Point mutations in a minibinder against TrkA

The target is the Trk system potassium uptake protein TrkA from Chromatiaceae.

Target sequence: MRTVFVGTSSLSLSTAELLLEEGHQVVIIERDRDRIEMLADRLDAGFIHGDGTSPDVLKDAEPENTDMLFCLLDSDQANILAGLIGRSLGFARIVPRVNDPQFQRICVELGLDESVMPNRAVASHLKDLLAGERSLELSSVIRGEGAVFSAIAGEQDAGPIEDLPLPDRARIVCLYRDETFMLPEPDMRLEEGDELILIAHESALDGLQERWGG

Starting binder sequence: HDDDDDDDIAEQLIRILEHAVEIYRRARRDGDDDDEAQDILKNIAVEIIELLAELHGRDDDDDEELDDFFRDIQGPDWEDRLERFIRRIMR

Backbone model:
């Protein structure tokens, strides 16, 4: 796939490196020529010198040939503006980074519905580290007394999924086997190493922690 | 509905609009006067103004007034003119 990045923030560079490792084409828009020269020695990416909030610069990035535009500048306002300009120029998919929740609401109102909030996602993970290995918080969808719990199936967990002893208030939602997403089926058999994703009432977390908490 | 939430969104939309106008003016000063860039910024301004009008329950969509604003945006009073235009829309 061909992707275009606005700016060379840490998020831009980390994402670009991952995409390049997977064989995707990456173009990065950066207004600091010295920074382009430094990065060109490290990254097998194309570079466009210019302001990523300029329609002329974004047009040079070939919107009709681009699968995804990442607007990853440090300013929420600039990212939204670059996104709106990119939409007008015909980029197929646009991902503005916003850190302020009000700007995520603005993205939705303006039709930029694929925005990301990296700081909130990291903050939630840091909060989970403070709480130990109790649960993973995936999103604001699971709130209040509900929690998400992740476990790796051991030898004792292998066998028919219906035989897995769970607290009454916990259910398997999905699992990953060799990085493949799978939904539980009634006749499914668990294997050692499966990553189980459970949804649970908070009252079930102690039992889950005792069984899989390490 | 919550009037405080609508005012916060309107304030943020106005800041985005002001940023778009500044990009347009900077490009004109630098000689990057591209008709497509002007059309993009005008269309973005219209979209933002339509949303501002919708938030305040007004049915005031006048592309001609916005066209007049962008035609005359060369003067030093453009910020005051934009502010007056926005206040009219939000009243």
């Amino acid at each position: 796939m061909r992707t275009v990045f606005v700016g060379t923030s840490s998020l831009s560079l980390s994402t670009a490196e991952l995409l390049l490792e997977e064989g995707h084409q990456v173009v990065i828009i950066e207004r600091d020529r010295d920074r382009i020269e430094m990065l060109a020695d490290r990254l097998d990416a194309g570079f466009i010198h210019g302001d990523g909030t300029s329609p002329d610069v974004l047009k040079d990035a070939e919107p009709e040939n681009t699968d995804m535009l990442f607007c990853l500048l440090d300013s929420d306002q600039a990212n939204i503006l670059a996104g709106l300009i990119g939409r007008s120029l015909g980029f197929a998919r646009i991902v503005p980074r916003v850190n302020d929740p009000q700007f995520q609401r603005i993205c939705v109102e303006l039709g930029l519905d694929e925005s990301v909030m990296p700081n909130r996602a990291v903050a939630s993970h840091l909060k989970d580290l403070l709480a130990g290995e109790r649960s993973l918080e995936l999103s604001s969808v699971i709130r209040g007394e509900g929690a998400v719990f992740s476990a790796i199936a051991g030898e004792q967990d292998a066998g028919p999924i219906e035989d897995l002893p769970l607290p009454d208030r916990a259910r398997i939602v999905c699992l990953y086997r060799d990085e493949t997403f799978m939904l539980p089926e009634p006749d499914m058999r668990l294997e050692e190493g499966d990553e189980l994703i459970l949804i649970a009432h908070e009252s079930a977390l102690d039992g889950l922690q005792e069984r899989w908490g390490g | 509905h919550d009037d405080d939430d609508d005012d916060d969104i309107a304030e943020q939309l106005i800041r985005i609009l002001e940023h778009a106008v500044e990009i347009y003016r900077r490009a004109r000063r630098d000689g990057d006067d591209d008709d497509e860039a002007q059309d993009i910024l005008k269309n973005i301004a219209v979209e933002i103004i339509e949303l501002l009008a919708e938030l305040h329950g007004r049915d005031d969509d006048d592309d001609e007034e916005l066209d007049d604003f962008f035609r005359d945006i060369q003067g030093p009073d453009w910020e005051d003119r934009l502010e007056r235009f926005i206040r009219r829309i939000m009243r």

Every structure and every effect on binding here is a computational call from a predicted interface, not a measurement.

The first variant carries D6→E in binder helix 1. The starting design has no reliable placement on the target, so D6 has no contacts to assign. D6→E is likely a wash, and the parent sequence stays. The glutamate keeps the negative charge and adds reach, but finds no lasting partner on the target.

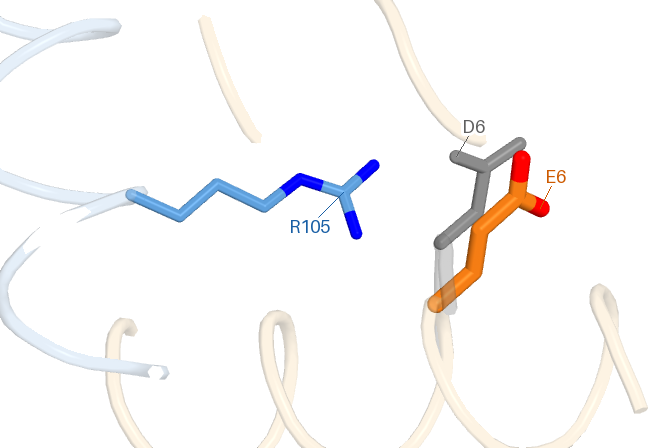
D6→E near target R105, with the old side chain in gray, the new one in orange and the target residue in blue. Each close-up shows one of several predicted models, with close polar atoms joined by dashes; the text follows the consensus of the predictions, so the two can differ.

The same aspartate next becomes a small, branched hydrophobic residue. When it comes to D6→V, predicted binding stays about where it was. The binder's placement is still uncertain, so removing this charge seems insufficient to settle it.

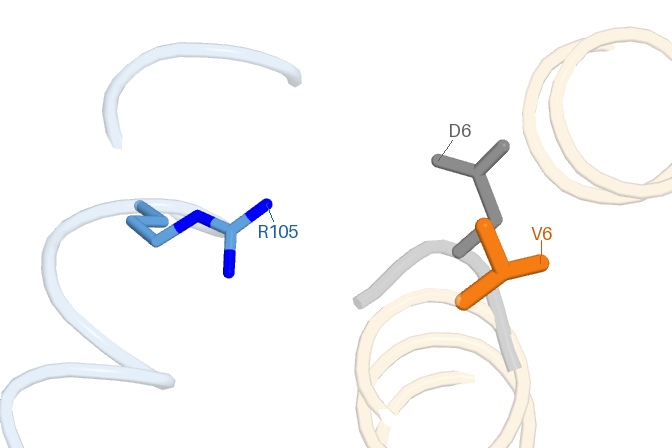
D6→V, shown with target R105.

D6→Y puts an aromatic ring in place of that aspartate. The modelled interaction with the target is essentially unaffected, and no clear binding mode appears. With acidic, aliphatic and aromatic replacements faring alike, position 6 probably has little influence on this design.

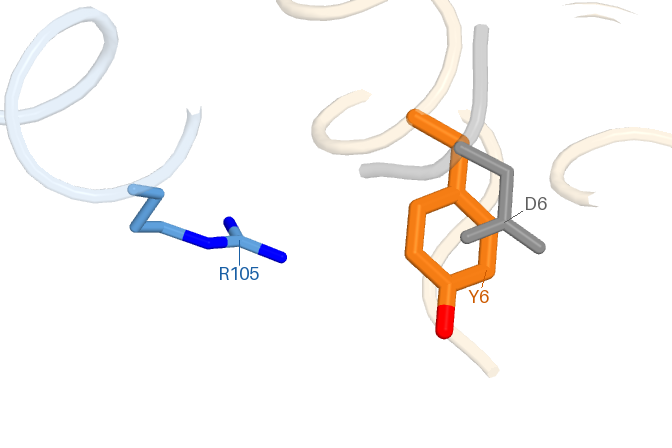
D6→Y, shown with target R105.

E47→R reverses a charge in binder helix 2, where the glutamate likewise has no assignable partners. The variant is predicted to preserve affinity and is not kept. Its position on the target remains unresolved, leaving no contacts to interpret.

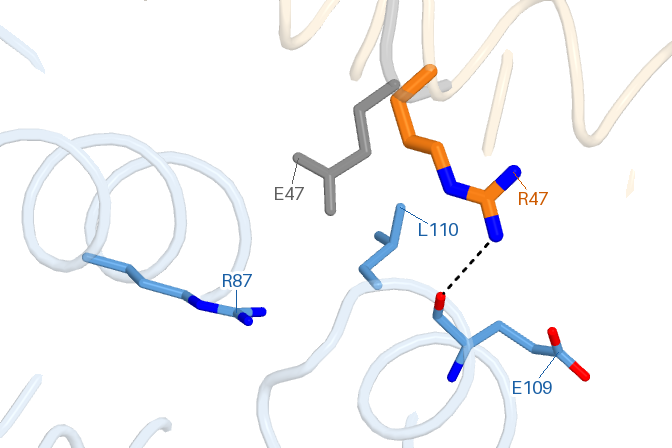
E47→R beside target R87, E109 and L110.

A27→Y replaces a helix 1 alanine, also without defined contacts, with a large ring bearing a hydroxyl. Against the target, this variant is predicted to perform better than the parent sequence. The binder now takes a definite position, with Y27 lying against target P55 and D56 and hydrogen bonding to S54 and D56, including the D56 backbone. Tyrosine plausibly anchors the helix by offering both a flat packing surface and a polar tip, which alanine lacks. This variant becomes the parent sequence.

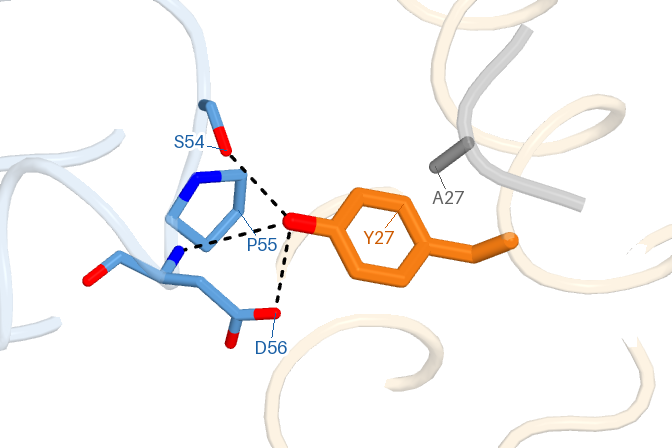
A27→Y with target S54, P55 and D56.

Binder A20, in helix 1, rests against target L81, and A20→I enlarges it. The variant's computed binding is far weaker than that of the parent sequence. The complex loses its defined arrangement, probably because the helix sits too close to L81 to admit a bulky branched side chain.

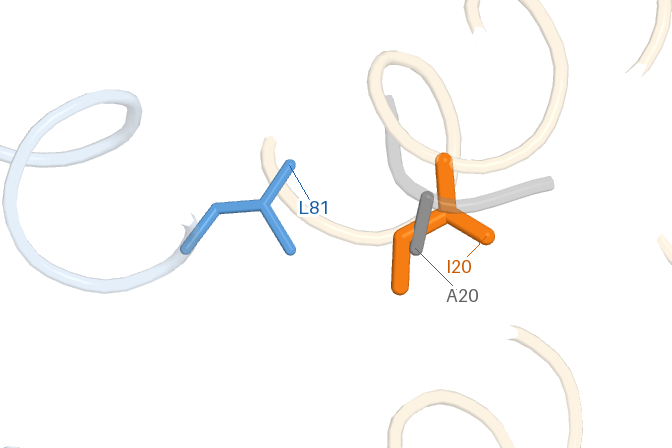
A20→I next to target L81.

I44→Y changes a binder helix 2 residue that nestles against target L84 and I85. The mutation is likely a large setback. The binder can no longer be placed with confidence, which suggests that this hydrophobic patch does not accommodate tyrosine's long ring and hydroxyl.

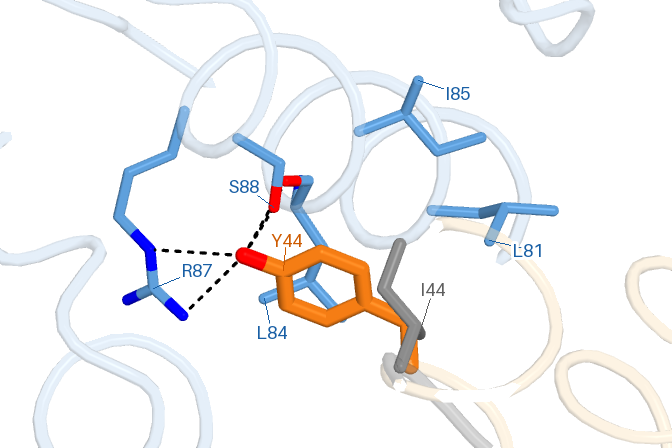
I44→Y among target L81, L84, I85, R87 and S88.

Binder I23, in helix 1, touches target T53. With I23→L, predicted binding gets worse, and the docking becomes uncertain. Leucine has the same size as isoleucine but branches farther from the backbone, so the fit at T53 may depend on shape.

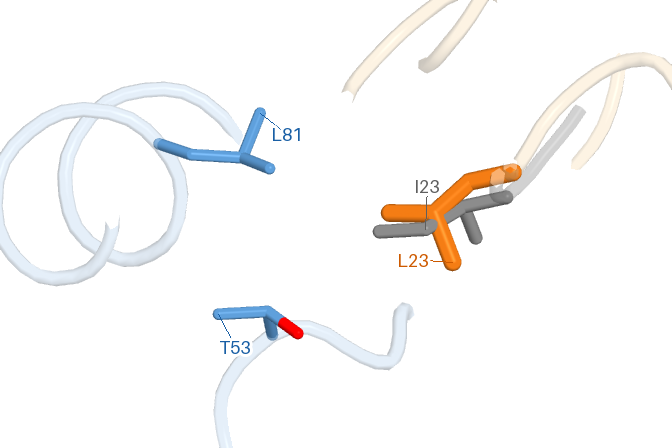
I23→L with target T53 and L81.

I16→Q puts a polar amide in binder helix 1, where isoleucine contacts target Q77 and I80. The modelled interaction suffers, and no dependable arrangement remains. Glutamine could in principle hydrogen bond to Q77, but nonpolar contact with I80 appears to be worth more.

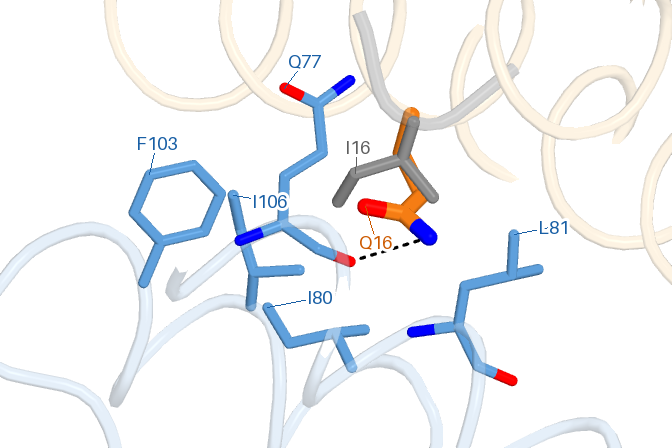
I16→Q amid target Q77, I80, L81, F103 and I106.

Binder L13, a turn earlier in the helix, leans on target I106. Variant L13→Y is predicted to lower affinity. It has no well-defined binding mode, perhaps because the interface in this parent sequence cannot hold its position while adjusting to a larger ring.

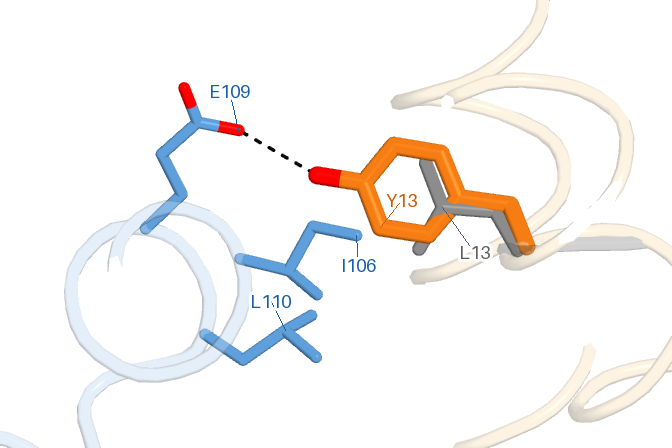
L13→Y near target I106, E109 and L110.

D8→L replaces a helix 1 aspartate that touches target Q102 and hydrogen bonds to it. The variant is expected to perform on par with the parent sequence and is not adopted. L8 still touches Q102 without the hydrogen bond, so either that bond contributes little or the nonpolar contact makes up for it.

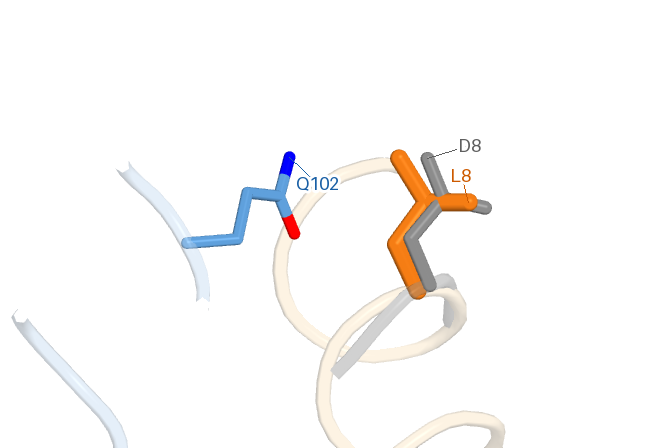
D8→L next to target Q102.

A20→V returns to the binder alanine facing target L81, with a side chain one carbon smaller than isoleucine. Computed binding is weaker than that of the parent sequence, and the placement is again unreliable. The penalty is milder than for isoleucine, consistent with a tight space where crowding grows with size.

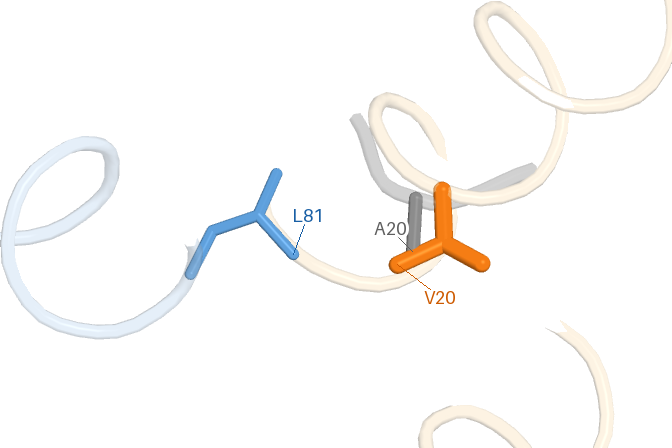
A20→V next to target L81.

I44→L swaps the binder isoleucine that meets target L84 and I85 for its isomer. This is likely a major setback. The binder loses its settled position despite unchanged side-chain size and similar hydrophobicity. Together with the tyrosine result, this suggests that the patch selects for the particular shape of isoleucine.

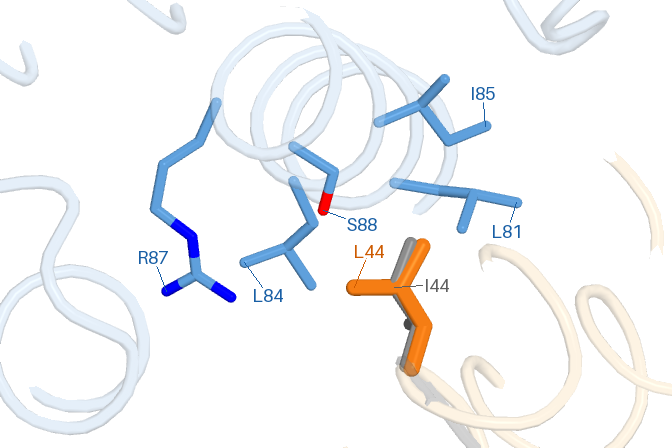
I44→L laid onto the earlier design's pose, with target L81, L84, I85, R87 and S88.

Binder L51, in helix 2, lies against target E109 and L110. When it comes to L51→D, modelled binding gets worse, and no clear complex emerges. Aspartate presumably gives up hydrophobic contact with L110 while bringing a negative charge close to E109.

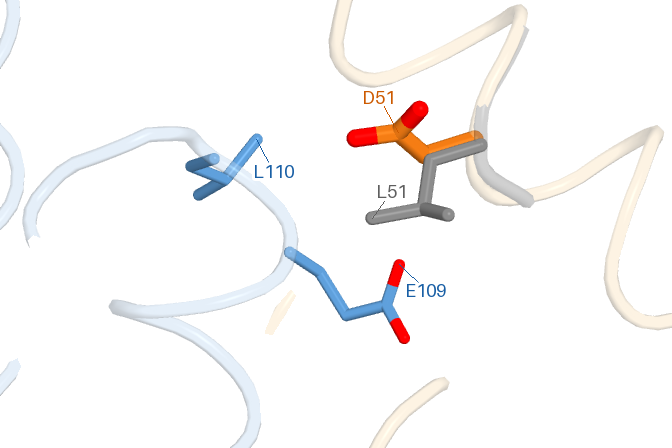
L51→D laid onto the earlier design's pose, with target E109 and L110.

Q12→K adds a positive charge to binder helix 1, where glutamine hydrogen bonds to target Q77 and touches F103. The predicted interaction benefits greatly. K12 trades the Q77 bond for a salt bridge with target D100 and a hydrogen bond to Q102, and it lies along Q102, F103 and I106. Binder D5 also gains a hydrogen bond to Q102. Lysine seems to suit this site because its hydrocarbon stem covers nonpolar surface while its charged tip reaches an acid. The mutation joins A27→Y in the parent sequence.

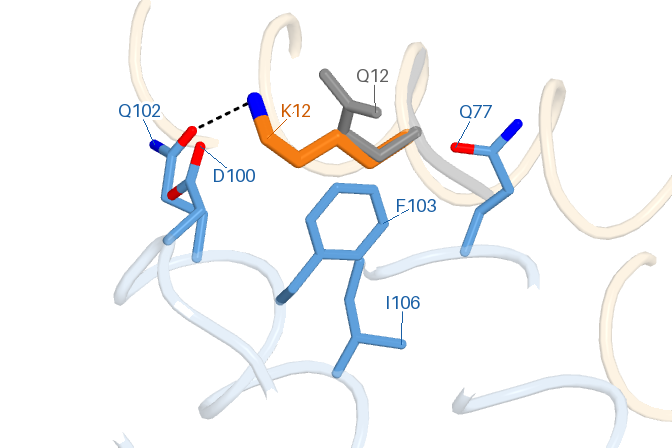
Q12→K with target Q77, D100, Q102, F103 and I106.

L13→Y is now tried with K12 beside it, the binder leucine still touching target I106. The variant is predicted to roughly preserve affinity, and L13 stays. Y13 contacts target I106 and L110 and hydrogen bonds to E109, while binder R15 gains contact with target F103. However, binder D5 loses its bond to target Q102, and binder L51 its contact with target E109. These changes may cancel. The contrast with the earlier attempt suggests that K12 steadies the interface enough to tolerate the ring.

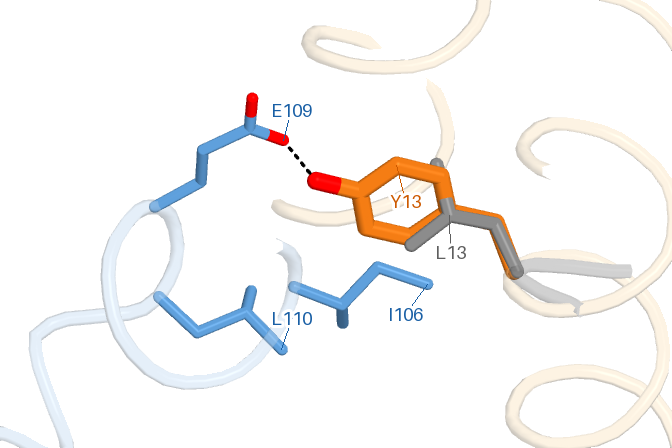
L13→Y, shown with target I106, E109 and L110.

D61→L removes a charge from an acidic binder loop, at a position that makes no consistent contact with the target. The variant is predicted to perform better than the parent sequence, and the mutation is carried forward. L61 does not engage the target either, so the contacts do not explain the gain.

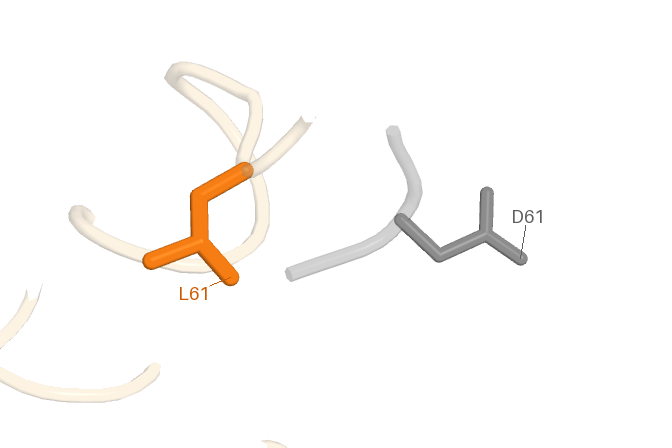
D61→L with the old binder laid onto the new pose and no target residue close enough to draw.

A37→Y enlarges a binder helix 2 alanine that touches target P55. Computed binding is on par with that of the parent sequence, and the mutation is not kept. Y37 spreads over target P55, D56 and K59, and binder H19 and R26 gain hydrogen bonds to target Q77 and S54, respectively. Meanwhile binder Y27 loses its bonds to S54 and the D56 backbone, along with its packing against D56. The two tyrosines may be competing for one patch.

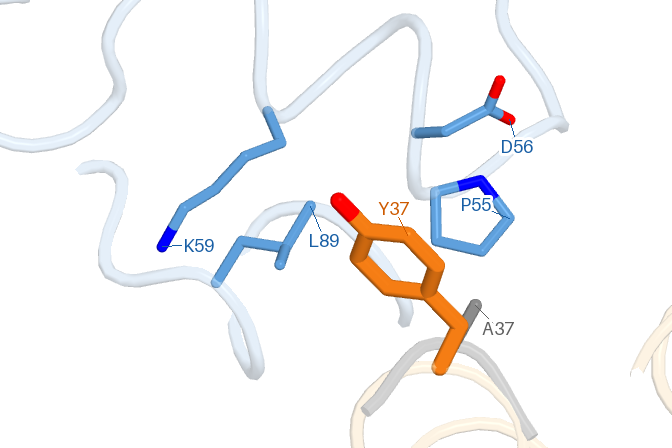
A37→Y with target P55, D56, K59 and L89.

The best design overall combines Q12→K, A27→Y and D61→L. It has a confidently modelled interface and is predicted to bind far better than the starting design.

Final binder sequence: HDDDDDDDIAEKLIRILEHAVEIYRRYRRDGDDDDEAQDILKNIAVEIIELLAELHGRDDLDDEELDDFFRDIQGPDWEDRLERFIRRIMR

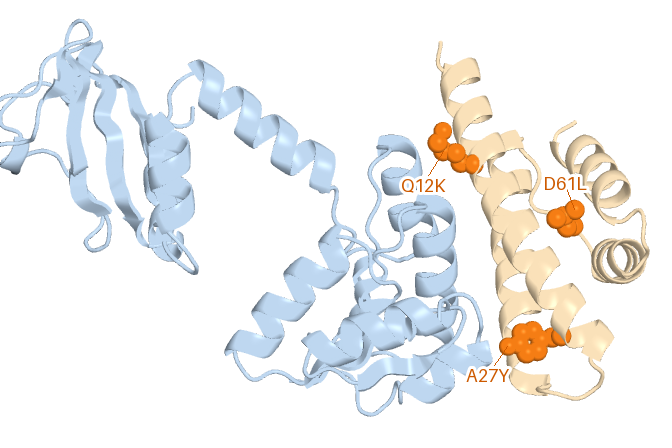
The whole final complex, with the target in pale blue, the binder in pale orange and the side chains that differ from the start as orange spheres.

The predictions favor a binder that lays two helices across the target's hydrophobic surface around I80, L81, L84, I85, I106 and L110, with polar anchors on either side. One anchor is a tyrosine at binder position 27, engaging target S54, P55 and D56. The other is a lysine at position 12, reaching target D100 and Q102. The final model also has salt bridges from binder D34 and E36 to target K59 and from binder E47 to target R87, though no variant tests these in a well-placed binder. Away from the interface, leucine is favored over aspartate at 61 for reasons that remain unclear.

Between the anchors, the predictions favor closely fitted nonpolar side chains on the binder: alanine at 20, isoleucine at 16, 23 and 44, and leucine at 13 and 51. They argue against added bulk at 20, leucine at 23 or 44, tyrosine at 44, glutamine at 16 and aspartate at 51. Tyrosines at 13 or 37 bring no predicted gain, probably because the contacts they add displace existing ones.